Client: My target is a bacterial NADH dehydrogenase, possibly just one domain of it: MKSPKTITICMGSSCFSRGNNQNLKIIQEIISGYEGIDVQLSGALCQEQCSKGPVLYLGDTMFSCVDSSEIADLVETYINS

My starting antibody Fv is: VH: EVQLVQSGAEVKKPGESLRISCKGSGYTFRYQPIEWVRQMPGKGLEWMGDIVLHKSVTTYSPSFQGHVTISADKSISTAYLQWSSLKASDTAMYYCARASDYTSPPFAYWGQGTLVTVSS VL: DIVMTQTPLSLPVTPGEPASISCKSSQSLRENLLGKITLTWYLQKPGQSPQLLIYWVSNRASGVPDRFSGSGSGTDFTLKISRVEAEDVGVYYCQNYQLDSVTFGQGTKLEIK

A model of the two together, with the target as the first chain:
């Protein structure tokens, strides 16, 4: 029916230490609560050194400075879009 | 629809201060960089810098570092570009730009531009 | 910083004929998190804000006619218009986007001769 939703999260040490380690855990918990929706989560290494970390993509759209207090709303809005 | 609405044209004298604005919409606005671009009369596009609103994290082009201030008020989805002391060489069109929603690349949407004229 | 150099700077074209604009970077462009080169093309029509044409080297933005195509790799990138129409008049810019650095080419003014 709908194309799968894709989430790509930066696993580089800078982004991970800035909060993507927590973000990853929260995203995994959110995805586990959704049945019948194809959500693909992948990790990648950012080739940029950036003060705007942590970075993730929801689909083709980049999001920066995302912390654990905001990630749930952002991800759930994307999944249900 | 994603829209970026910029403040109106300004006519100023050298030495005066100025702040112009770029107001956005959409749920994701705070988490994406809002870009500022200068276009001097008859010239090309020049990236000035950007800001991610929810943390007020700024990046400046080396050419503009120390010459302008980029700031934001996330409660009203607005980014700002500010000069403490304008020069005649600041006469230009200023654009803001951003990605939109979950399917758009950066710089997909541009504001209408703010013309700033600085003359004695 | 990466310098983006466009050629030609002025491009007079007869309607219906093809056009080609080159954009060269001073060094190889890095990939983003999705593995894409963020080389982008914009058109600024007279009196208007720039509008997105091509992103990630070769992807047409929504609503962009298929007569526009982008290609390239490494340091060499090209925008092609297979058959120029009067509405294509304006200034074309290439852009390198990095999270901490954004650079535009000088622009190529396309005119109908």
């Amino acid at each position: 029916m709908k194309s799968p939703k894709t989430i790509t999260i930066c696993m580089g040490s800078s982004c991970f230490s800035r909060g993507n380690n927590q973000n990853l855990k929260i995203i995994q918990e959110i995805i586990s609560g959704y049945e019948g929706i194809d959500v693909q989560l992948s990790g990648a290494l950012c080739q940029e050194q950036c003060s705007k970390g942590p970075v993730l993509y929801l689909g083709d759209t980049m999001f920066s400075c995302v912390d654990s207090s905001e990630i749930a709303d952002l991800v759930e809005t994307y999944i249900n879009s | 629809e994603v829209q970026l609405v910029q403040s109106g044209a300004e006519v100023k004298k050298p030495g005066e201060s100025l702040r112009i604005s770029c107001k956005g919409s959409g749920y994701t606005f705070r988490y994406q960089p809002i870009e500022w671009v200068r276009q001097m009369p008859g010239k090309g596009l020049e990236w000035m810098g950007d800001i991610v609103l929810h943390k007020s994290v700024t990046t400046y082009s080396p050419s503009f570092q120390g010459h302008v201030t980029i700031s934001a008020d996330k409660s009203i989805s607005t980014a700002y570009l500010q000069w403490s002391s304008l020069k005649a060489s600041d006469t230009a069109m200023y654009y803001c730009a951003r990605a939109s929603d979950y399917t758009s690349p950066p710089f997909a949407y541009w504001g209408q531009g703010t013309l700033v004229t600085v003359s004695s | 910083d990466i310098v983006m150099t466009q050629t030609p700077l002025s491009l007079p074209v007869t309607p219906g004929e093809p056009a080609s604009i080159s954009c060269k970077s001073s060094q190889s462009l890095r990939e983003n998190l999705l593995g894409k080169i963020t080389l982008t093309w914009y058109l600024q029509k007279p009196g208007q804000s720039p509008q997105l044409l091509i992103y990630w080297v070769s992807n047409r933005a929504s609503g962009v006619p298929d007569r526009f195509s982008g290609s390239g790799s490494g340091t060499d990138f090209t925008l092609k218009i297979s058959r120029v129409e009067a509405e294509d008049v304006g200034v074309y810019y290439c852009q390198n986007y990095q999270l901490d650095s954004v650079t535009f080419g000088q622009g190529t003014k396309l005119e109908i001769k």

Consultant: Every structure here is predicted, and every binding outcome is inferred from those models rather than measured.

Client: Numbering each chain sequentially, with H: for heavy, L: for light and no prefix for the target, what do H:p.Thr59Leu and L:p.Leu33Phe do to the interaction?

Consultant: They are predicted to loosen it greatly. In the parent, the best design so far, H:Thr59 hydrogen-bonds to target Lys52, which a leucine side chain cannot do. L:Leu33 rests against Thr8, Cys10, Ala44, Cys46 and Tyr57. The variant cannot be placed reliably on the target, so its contacts cannot show which edit is responsible.

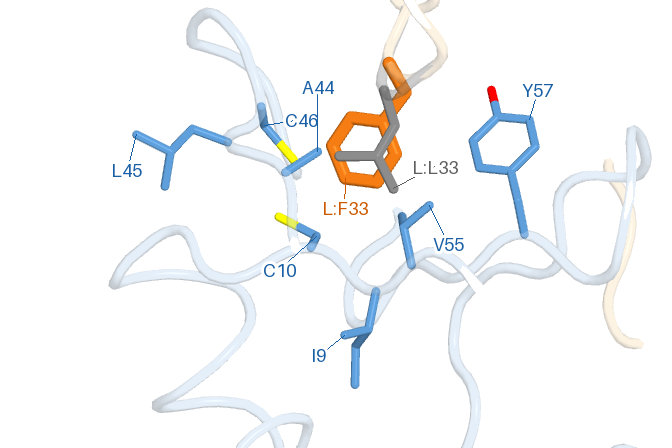
L:p.Leu33Phe near target Cys10, Cys46 and Tyr57, with the old side chain gray, the new one orange and target residues blue. Throughout, dashed lines are the polar contacts of just the one model drawn; the description keeps to bonds found in a majority of the models.

Client: Would you expect H:p.Ser104Asn with L:p.Leu99Met to loosen the hold?

Consultant: No, the predicted hold is about unchanged, and the parent stays. H:Asn104, like the serine, only grazes Asp60 and Thr61. In CDR-L3, L:Met99 gives up leucine's contacts with Glu48, Cys50 and Lys52, but keeps Met62 and reaches Val55, perhaps an even trade.

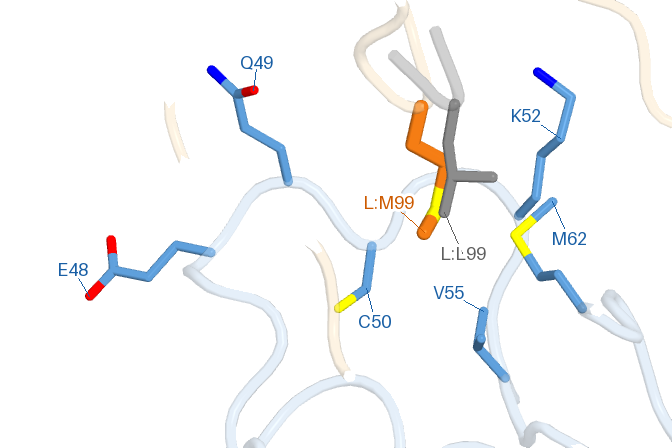
L:p.Leu99Met among target Glu48, Cys50, Val55 and Met62.

Client: Do H:p.Tyr102Leu and L:p.Glu31Ser give better affinity than the parent has?

Consultant: No, predicted affinity is about equal, so neither is kept. H:Tyr102 in CDR-H3 lies against Leu58, Phe63 and Tyr78, and its backbone bonds to Thr61. Leucine loses those contacts, which suggests they are dispensable. L:Ser31, like the glutamate, only skims Gln47 and Glu48.

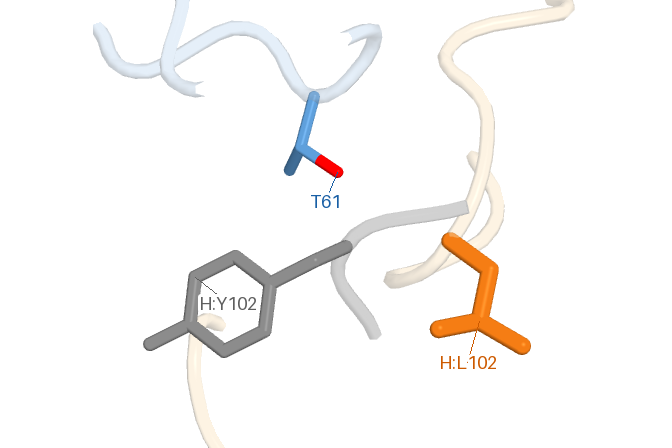
H:p.Tyr102Leu beside target Thr61, with the old binder overlaid on the new pose.

Client: Is the variant with H:p.Tyr27Phe and H:p.Thr28Lys a poorer binder?

Consultant: No, it is modelled as equivalent, and the parent stands. In CDR-H1, H:Tyr27 touches Leu74 and Thr77, and H:Thr28 touches Phe63. Neither replacement keeps a stable contact, so this edge of the interface appears to contribute little.

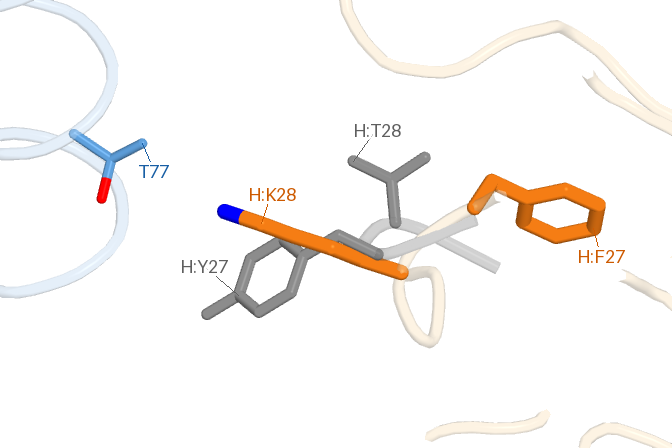
H:p.Tyr27Phe and H:p.Thr28Lys near target Thr77, with the old binder overlaid on the new pose.

Client: For tighter binding, is a variant with H:p.His54Trp, H:p.Val57Thr, H:p.Thr103Gly and L:p.Asn32Val worth synthesizing?

Consultant: No, it is predicted to bind far worse. The parent's H:His54 and H:Val57 in CDR-H2 both meet Cys65, the H:Thr103 backbone bonds to Thr61, and L:Asn32 brushes Tyr57. Extra bulk and polarity around Cys65, or a floppier CDR-H3, could hurt, but no dependable bound arrangement emerges to confirm either idea.

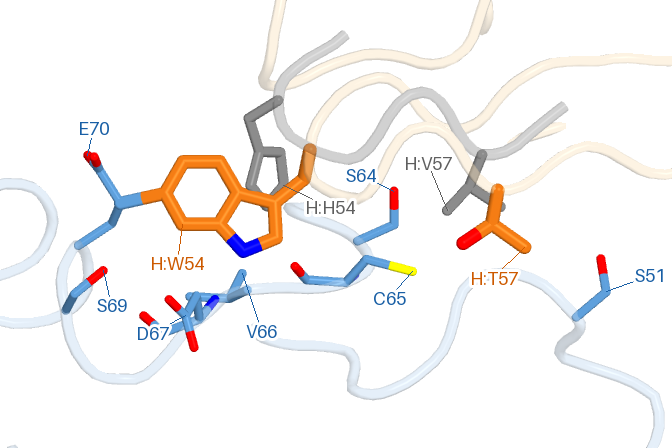
H:p.His54Trp and H:p.Val57Thr near target Ser51, Cys65 and Glu70.

Client: True or false: H:p.Tyr102Lys with L:p.Leu99Gly would cost some binding.

Consultant: False; predicted binding is retained, though the edits are not carried forward. H:Lys102 loses the aromatic packing, and L:Gly99 has no lasting contact. New contacts from H:Val52 to Ser64 and H:Thr59 to Ser51 may compensate.

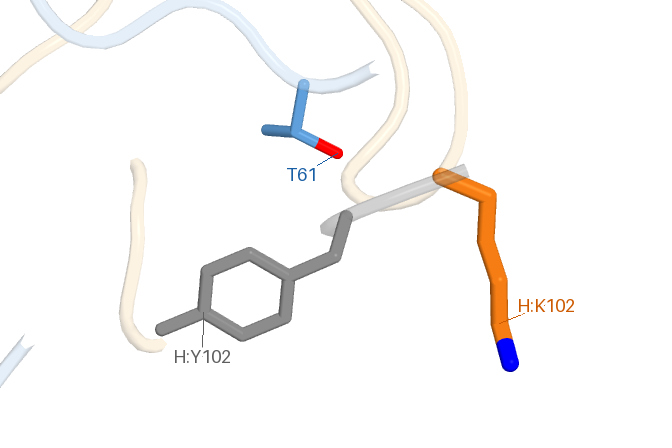
H:p.Tyr102Lys beside target Thr61, with the old binder superposed on the new pose.

Client: What do H:p.Thr28Pro and H:p.Ser100Asn do to the interaction?

Consultant: Nothing notable; the modelled interaction holds, and the parent stays. H:Pro28 meets Phe63 as threonine does, and H:Asn100 remains at the fringe of Thr61. A new backbone hydrogen bond between H:Ser104 and Asp60 brings no evident benefit.

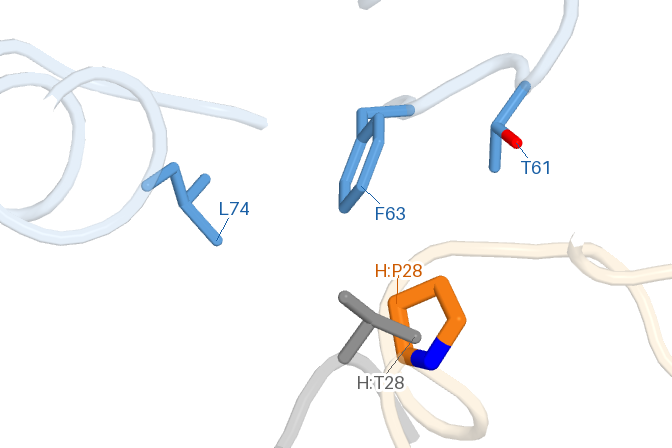
H:p.Thr28Pro near target Thr61, Phe63 and Leu74.

Client: Would you expect H:p.Tyr102Asn and L:p.Asp100Leu to loosen the hold?

Consultant: No, the computed hold is much the same, and neither is adopted. H:Asn102 keeps the backbone bond to Thr61 without the ring's packing. L:Leu100 loses a salt bridge to Lys52, perhaps tolerable because H:Asp50 also pairs with that charge.

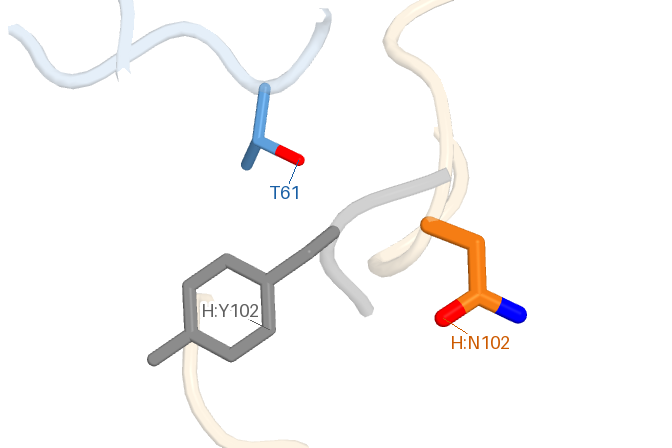
H:p.Tyr102Asn beside target Thr61, with the old binder overlaid on the new pose.

Client: Do H:p.Ala99Met and H:p.Thr103Ser improve on the parent's affinity?

Consultant: Yes, predicted affinity is better, and this becomes the parent. H:Ala99 makes no stable contact, whereas the longer methionine reaches Met62 on a target strand. H:Ser103 loses the backbone bond to Thr61, while H:Tyr31 gains Val66. The added hydrophobic packing is a plausible cause, although the trial does not separate the edits.

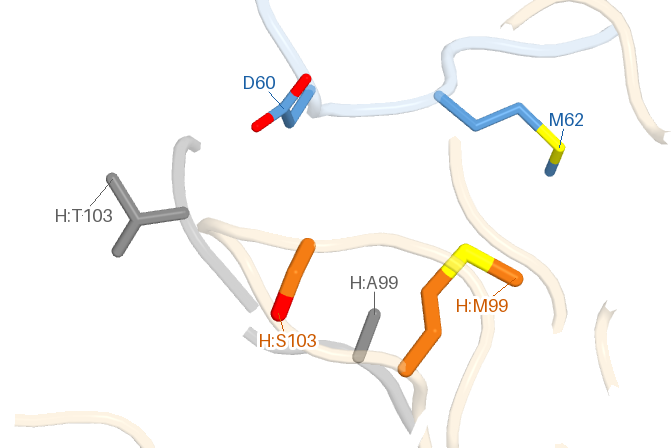
H:p.Thr103Ser and H:p.Ala99Met near target Asp60 and Met62, with the old binder superposed on the new pose.

Client: Do H:p.Asp101Pro, H:p.Tyr102Asp, L:p.Leu33Met and L:p.Leu34Gln make a poorer binder?

Consultant: No, a better one by prediction, and all four join the parent. In CDR-L1, L:Met33 keeps leucine's partners and adds Ile9, Leu45 and Val55, suggesting that a flexible, unbranched chain suits this largely nonpolar patch. L:Gln34 still lies against Tyr57 and now hydrogen-bonds to Asp60. H:Pro101 preserves the backbone bond to Thr61, and H:Asp102 is peripheral, as the tyrosine already is by this stage. The contacts point toward the light-chain edits without isolating them.

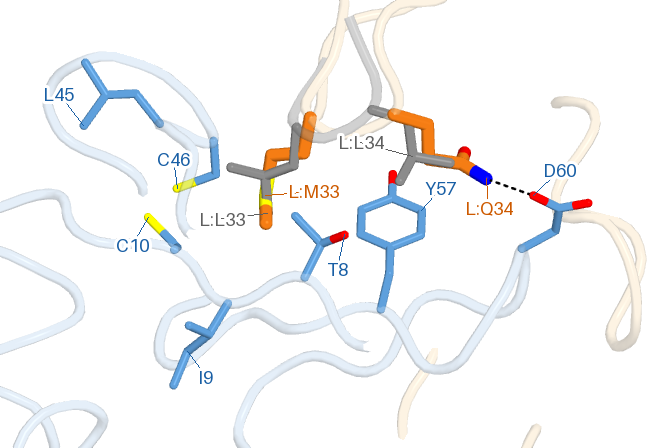
L:p.Leu33Met and L:p.Leu34Gln near target Ile9, Cys10, Tyr57 and Asp60.

Client: Is the H:p.Val52Ile and H:p.Pro101Phe variant worth making for tighter binding?

Consultant: No, it is expected to bind much worse. H:Ile52 retains Lys52 and Cys65, but H:Phe101 loses the bond to Thr61, and H:Ser104 loses its hydrogen bonds to the Asp60 and Met62 backbone. Replacing a rigid proline with a bulky aromatic residue may reshape CDR-H3.

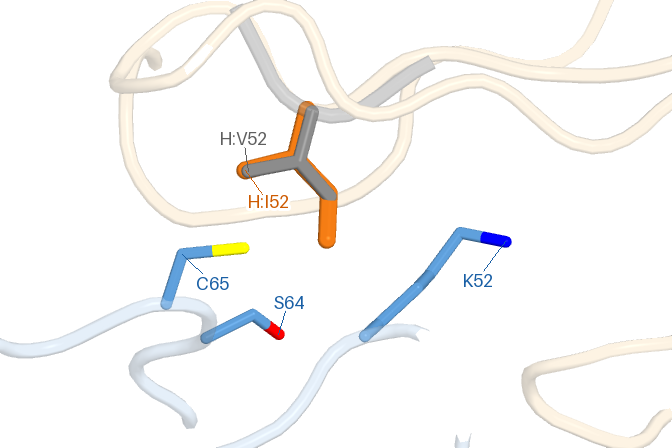
H:p.Val52Ile near target Lys52, Ser64 and Cys65.

Client: True or false: H:p.Arg30Glu, H:p.Tyr31Lys, L:p.Asn32His and L:p.Leu99Met together would cost binding.

Consultant: True, the predicted loss is large. H:Tyr31 nestles against Phe63, Val66, Glu70 and Leu74 while its backbone bonds to Ser64. Lysine forms a salt bridge with Glu70 but loses Val66 and the Ser64 bonds. H:Glu30 stays off the target like the arginine, while L:His32 bonds to Tyr57 and L:Met99 adds packing. Losing the tyrosine is therefore the likeliest cause, though unproven.

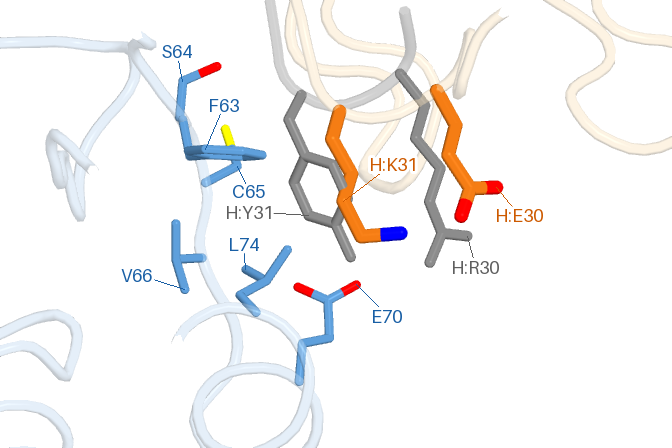
H:p.Tyr31Lys and H:p.Arg30Glu near target Phe63, Ser64, Val66 and Glu70.

Client: What do H:p.Asp102Glu, H:p.Ser104Ala, L:p.Met33Leu and L:p.Leu99Pro do to the interaction?

Consultant: They loosen it sharply in the model. H:Ala104 has no hydroxyl to bond to the Asp60 and Met62 backbone, and L:Leu33 no longer reaches Thr8 or Ile9. L:Pro99 loses the backbone bond to Lys52 and close packing with Cys50 and Val55. H:Glu102 stays marginal. Several losses probably add up.

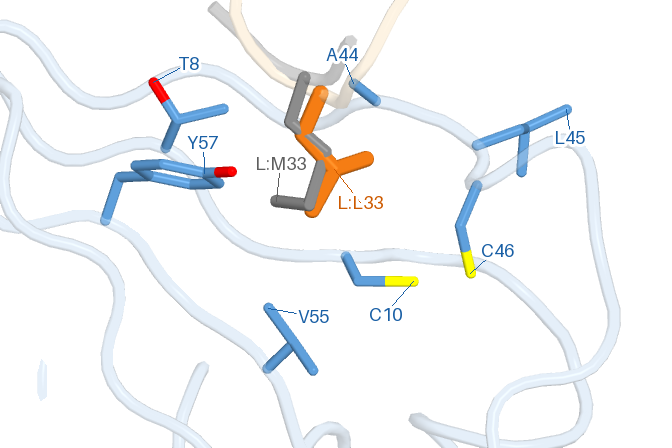
L:p.Met33Leu among target Thr8, Cys10, Val55 and Tyr57.

Client: Would you expect H:p.Pro33Tyr and L:p.Gln34Lys to loosen the hold?

Consultant: Yes, the predicted hold is far weaker. H:Tyr33 touches Lys52 and Met62 as proline does, but H:Val52 loses Lys52, possibly through crowding. L:Lys34 trades the Asp60 hydrogen bond for bonds to Thr8 and the Gly59 backbone. These modest shifts do not explain so large a drop.

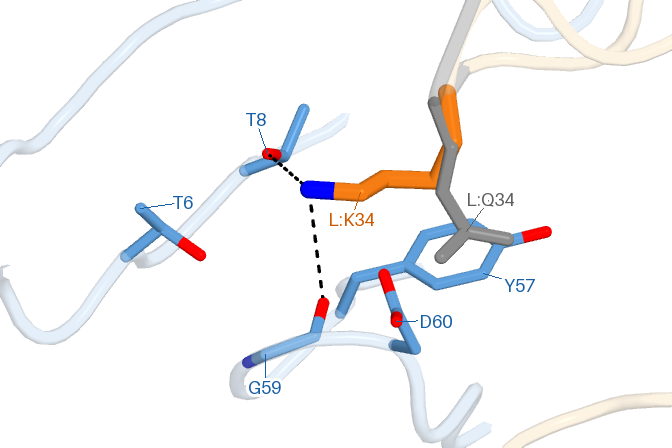
L:p.Gln34Lys near target Thr8, Tyr57, Gly59 and Asp60.

Client: Do H:p.Pro105Val and L:p.Gln98Arg give better affinity than the parent has?

Consultant: Yes, computed affinity is better, and both are carried forward. The contacts do not show why. Neither H:Pro105 nor its valine replacement steadily touches the target, and L:Arg98 gives up glutamine's hydrogen bond to Gln47. Attraction to nearby Glu48 or a change in CDR-H3 shape might help, but both are conjecture.

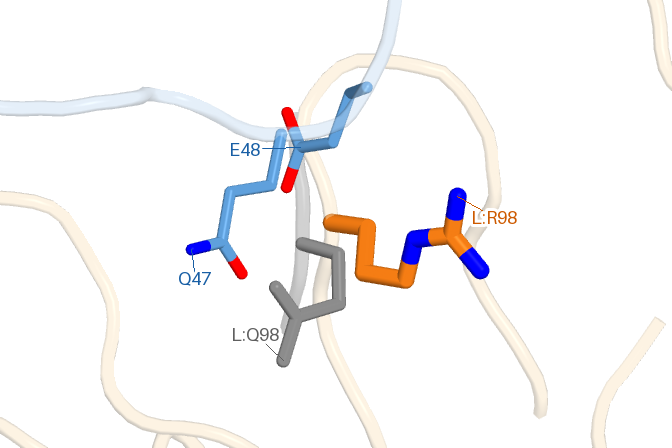
L:p.Gln98Arg beside target Gln47 and Glu48.

Client: Is the variant with H:p.Val57Asn and H:p.Ser104Asn a poorer binder than this parent?

Consultant: Yes, it is predicted to be poorer. H:Asn57 keeps Cys65 and adds a bond to the Ser51 backbone, while H:Asn104 keeps serine's bonds and presses against Thr61 and Met62. H:Gln32 loses its packing with Met62. Contacts alone explain little here; stripping water from two amides may cost more than they return.

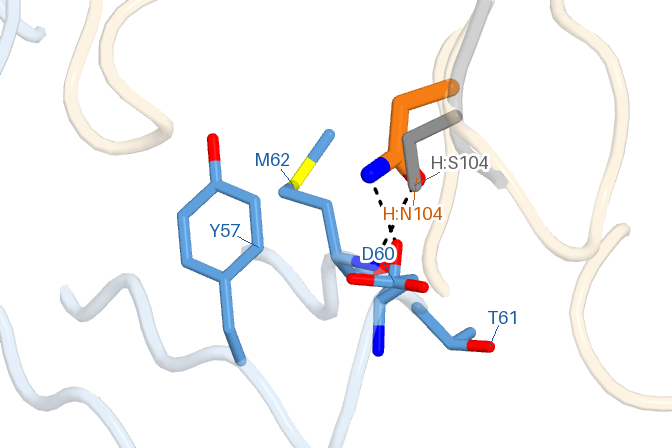
H:p.Ser104Asn near target Tyr57, Asp60, Thr61 and Met62.

Client: Is H:p.Ser104Pro with L:p.Met33Phe worth synthesizing for a tighter hold?

Consultant: No, it is expected to bind worse. H:Pro104 touches Tyr57 but forfeits the hydrogen bonds to Asp60 and Met62. L:Phe33 loses Thr8, Ile9 and Val55, as though a rigid ring follows this surface less well than methionine. Either edit could be responsible.

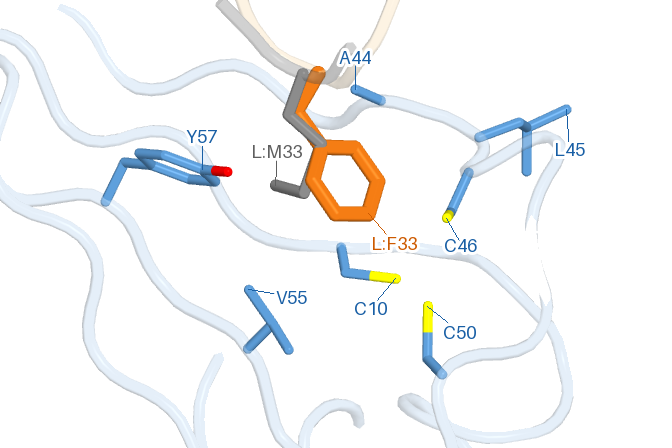
L:p.Met33Phe among target Cys10, Ala44, Cys46 and Tyr57.

Client: True or false: combining H:p.Tyr31Phe, H:p.Val52Ile, H:p.Ser104Pro and L:p.Met33Phe would cost binding.

Consultant: True, predicted binding falls, and the parent stays. H:Pro104 and L:Phe33 repeat the previous trial's losses. H:Phe31 keeps tyrosine's packing and Ser64 backbone bonds, and H:Ile52 keeps valine's partners, so these conservative edits appear to add little harm.

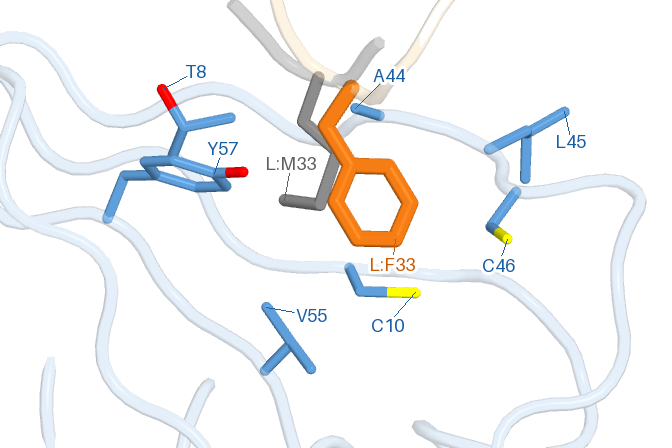
L:p.Met33Phe near target Thr8, Leu45, Val55 and Tyr57.

Client: Which design is best overall?

Consultant: The one carrying H:p.Ala99Met, H:p.Asp101Pro, H:p.Tyr102Asp, H:p.Thr103Ser, H:p.Pro105Val, L:p.Leu33Met, L:p.Leu34Gln and L:p.Gln98Arg. It is predicted to bind far better than the start, with a confidently modelled interface.

Its sequence is: VH: EVQLVQSGAEVKKPGESLRISCKGSGYTFRYQPIEWVRQMPGKGLEWMGDIVLHKSVTTYSPSFQGHVTISADKSISTAYLQWSSLKASDTAMYYCARMSPDSSVPFAYWGQGTLVTVSS VL: DIVMTQTPLSLPVTPGEPASISCKSSQSLRENMQGKITLTWYLQKPGQSPQLLIYWVSNRASGVPDRFSGSGSGTDFTLKISRVEAEDVGVYYCQNYRLDSVTFGQGTKLEIK

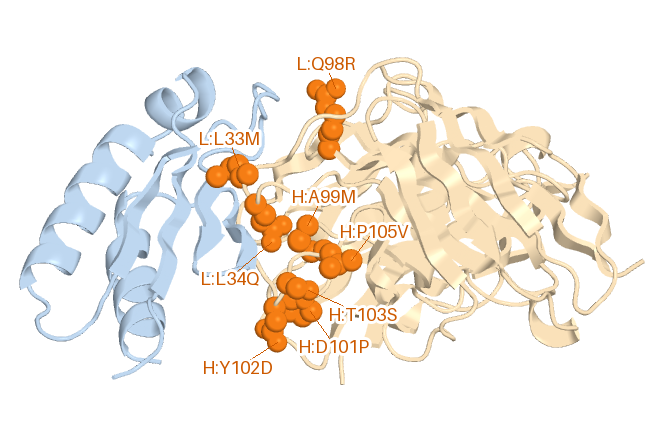
The whole final complex, with the target pale blue, the binder pale orange and side chains that differ from the start as orange spheres.

Client: What does this target want from a binder?

Consultant: The predictions favor flexible hydrophobic side chains against its strands, supported by hydrogen bonds to its backbone. L:Met33 covers the patch around Cys10, Val55 and Tyr57, with L:Gln34 alongside, and H:Met99 meets Met62. An aromatic residue such as H:Tyr31 suits Phe63, Val66 and Leu74 while pairing its backbone with Ser64. The small hydroxyl of H:Ser104 reaches the Asp60 and Met62 backbone, perhaps positioned by H:Pro101.

The best model also holds target Lys52 with acidic H:Asp50, polar H:Thr59 and the L:Leu99 backbone. H:Val52, H:His54 and H:Val57 surround Cys65, and H:Lys55 pairs with Asp67. The starting H:Tyr27, H:Thr28, H:Tyr102 and L:Asp100 appear replaceable.

Because the edits come in groups, single-residue lessons remain inferences. With that caution, the predictions favor avoiding lysine in place of H:Tyr31, large aromatic rings in place of H:Pro33, H:Pro101 or L:Met33, and replacements for H:Ser104 that cannot make its hydrogen bonds.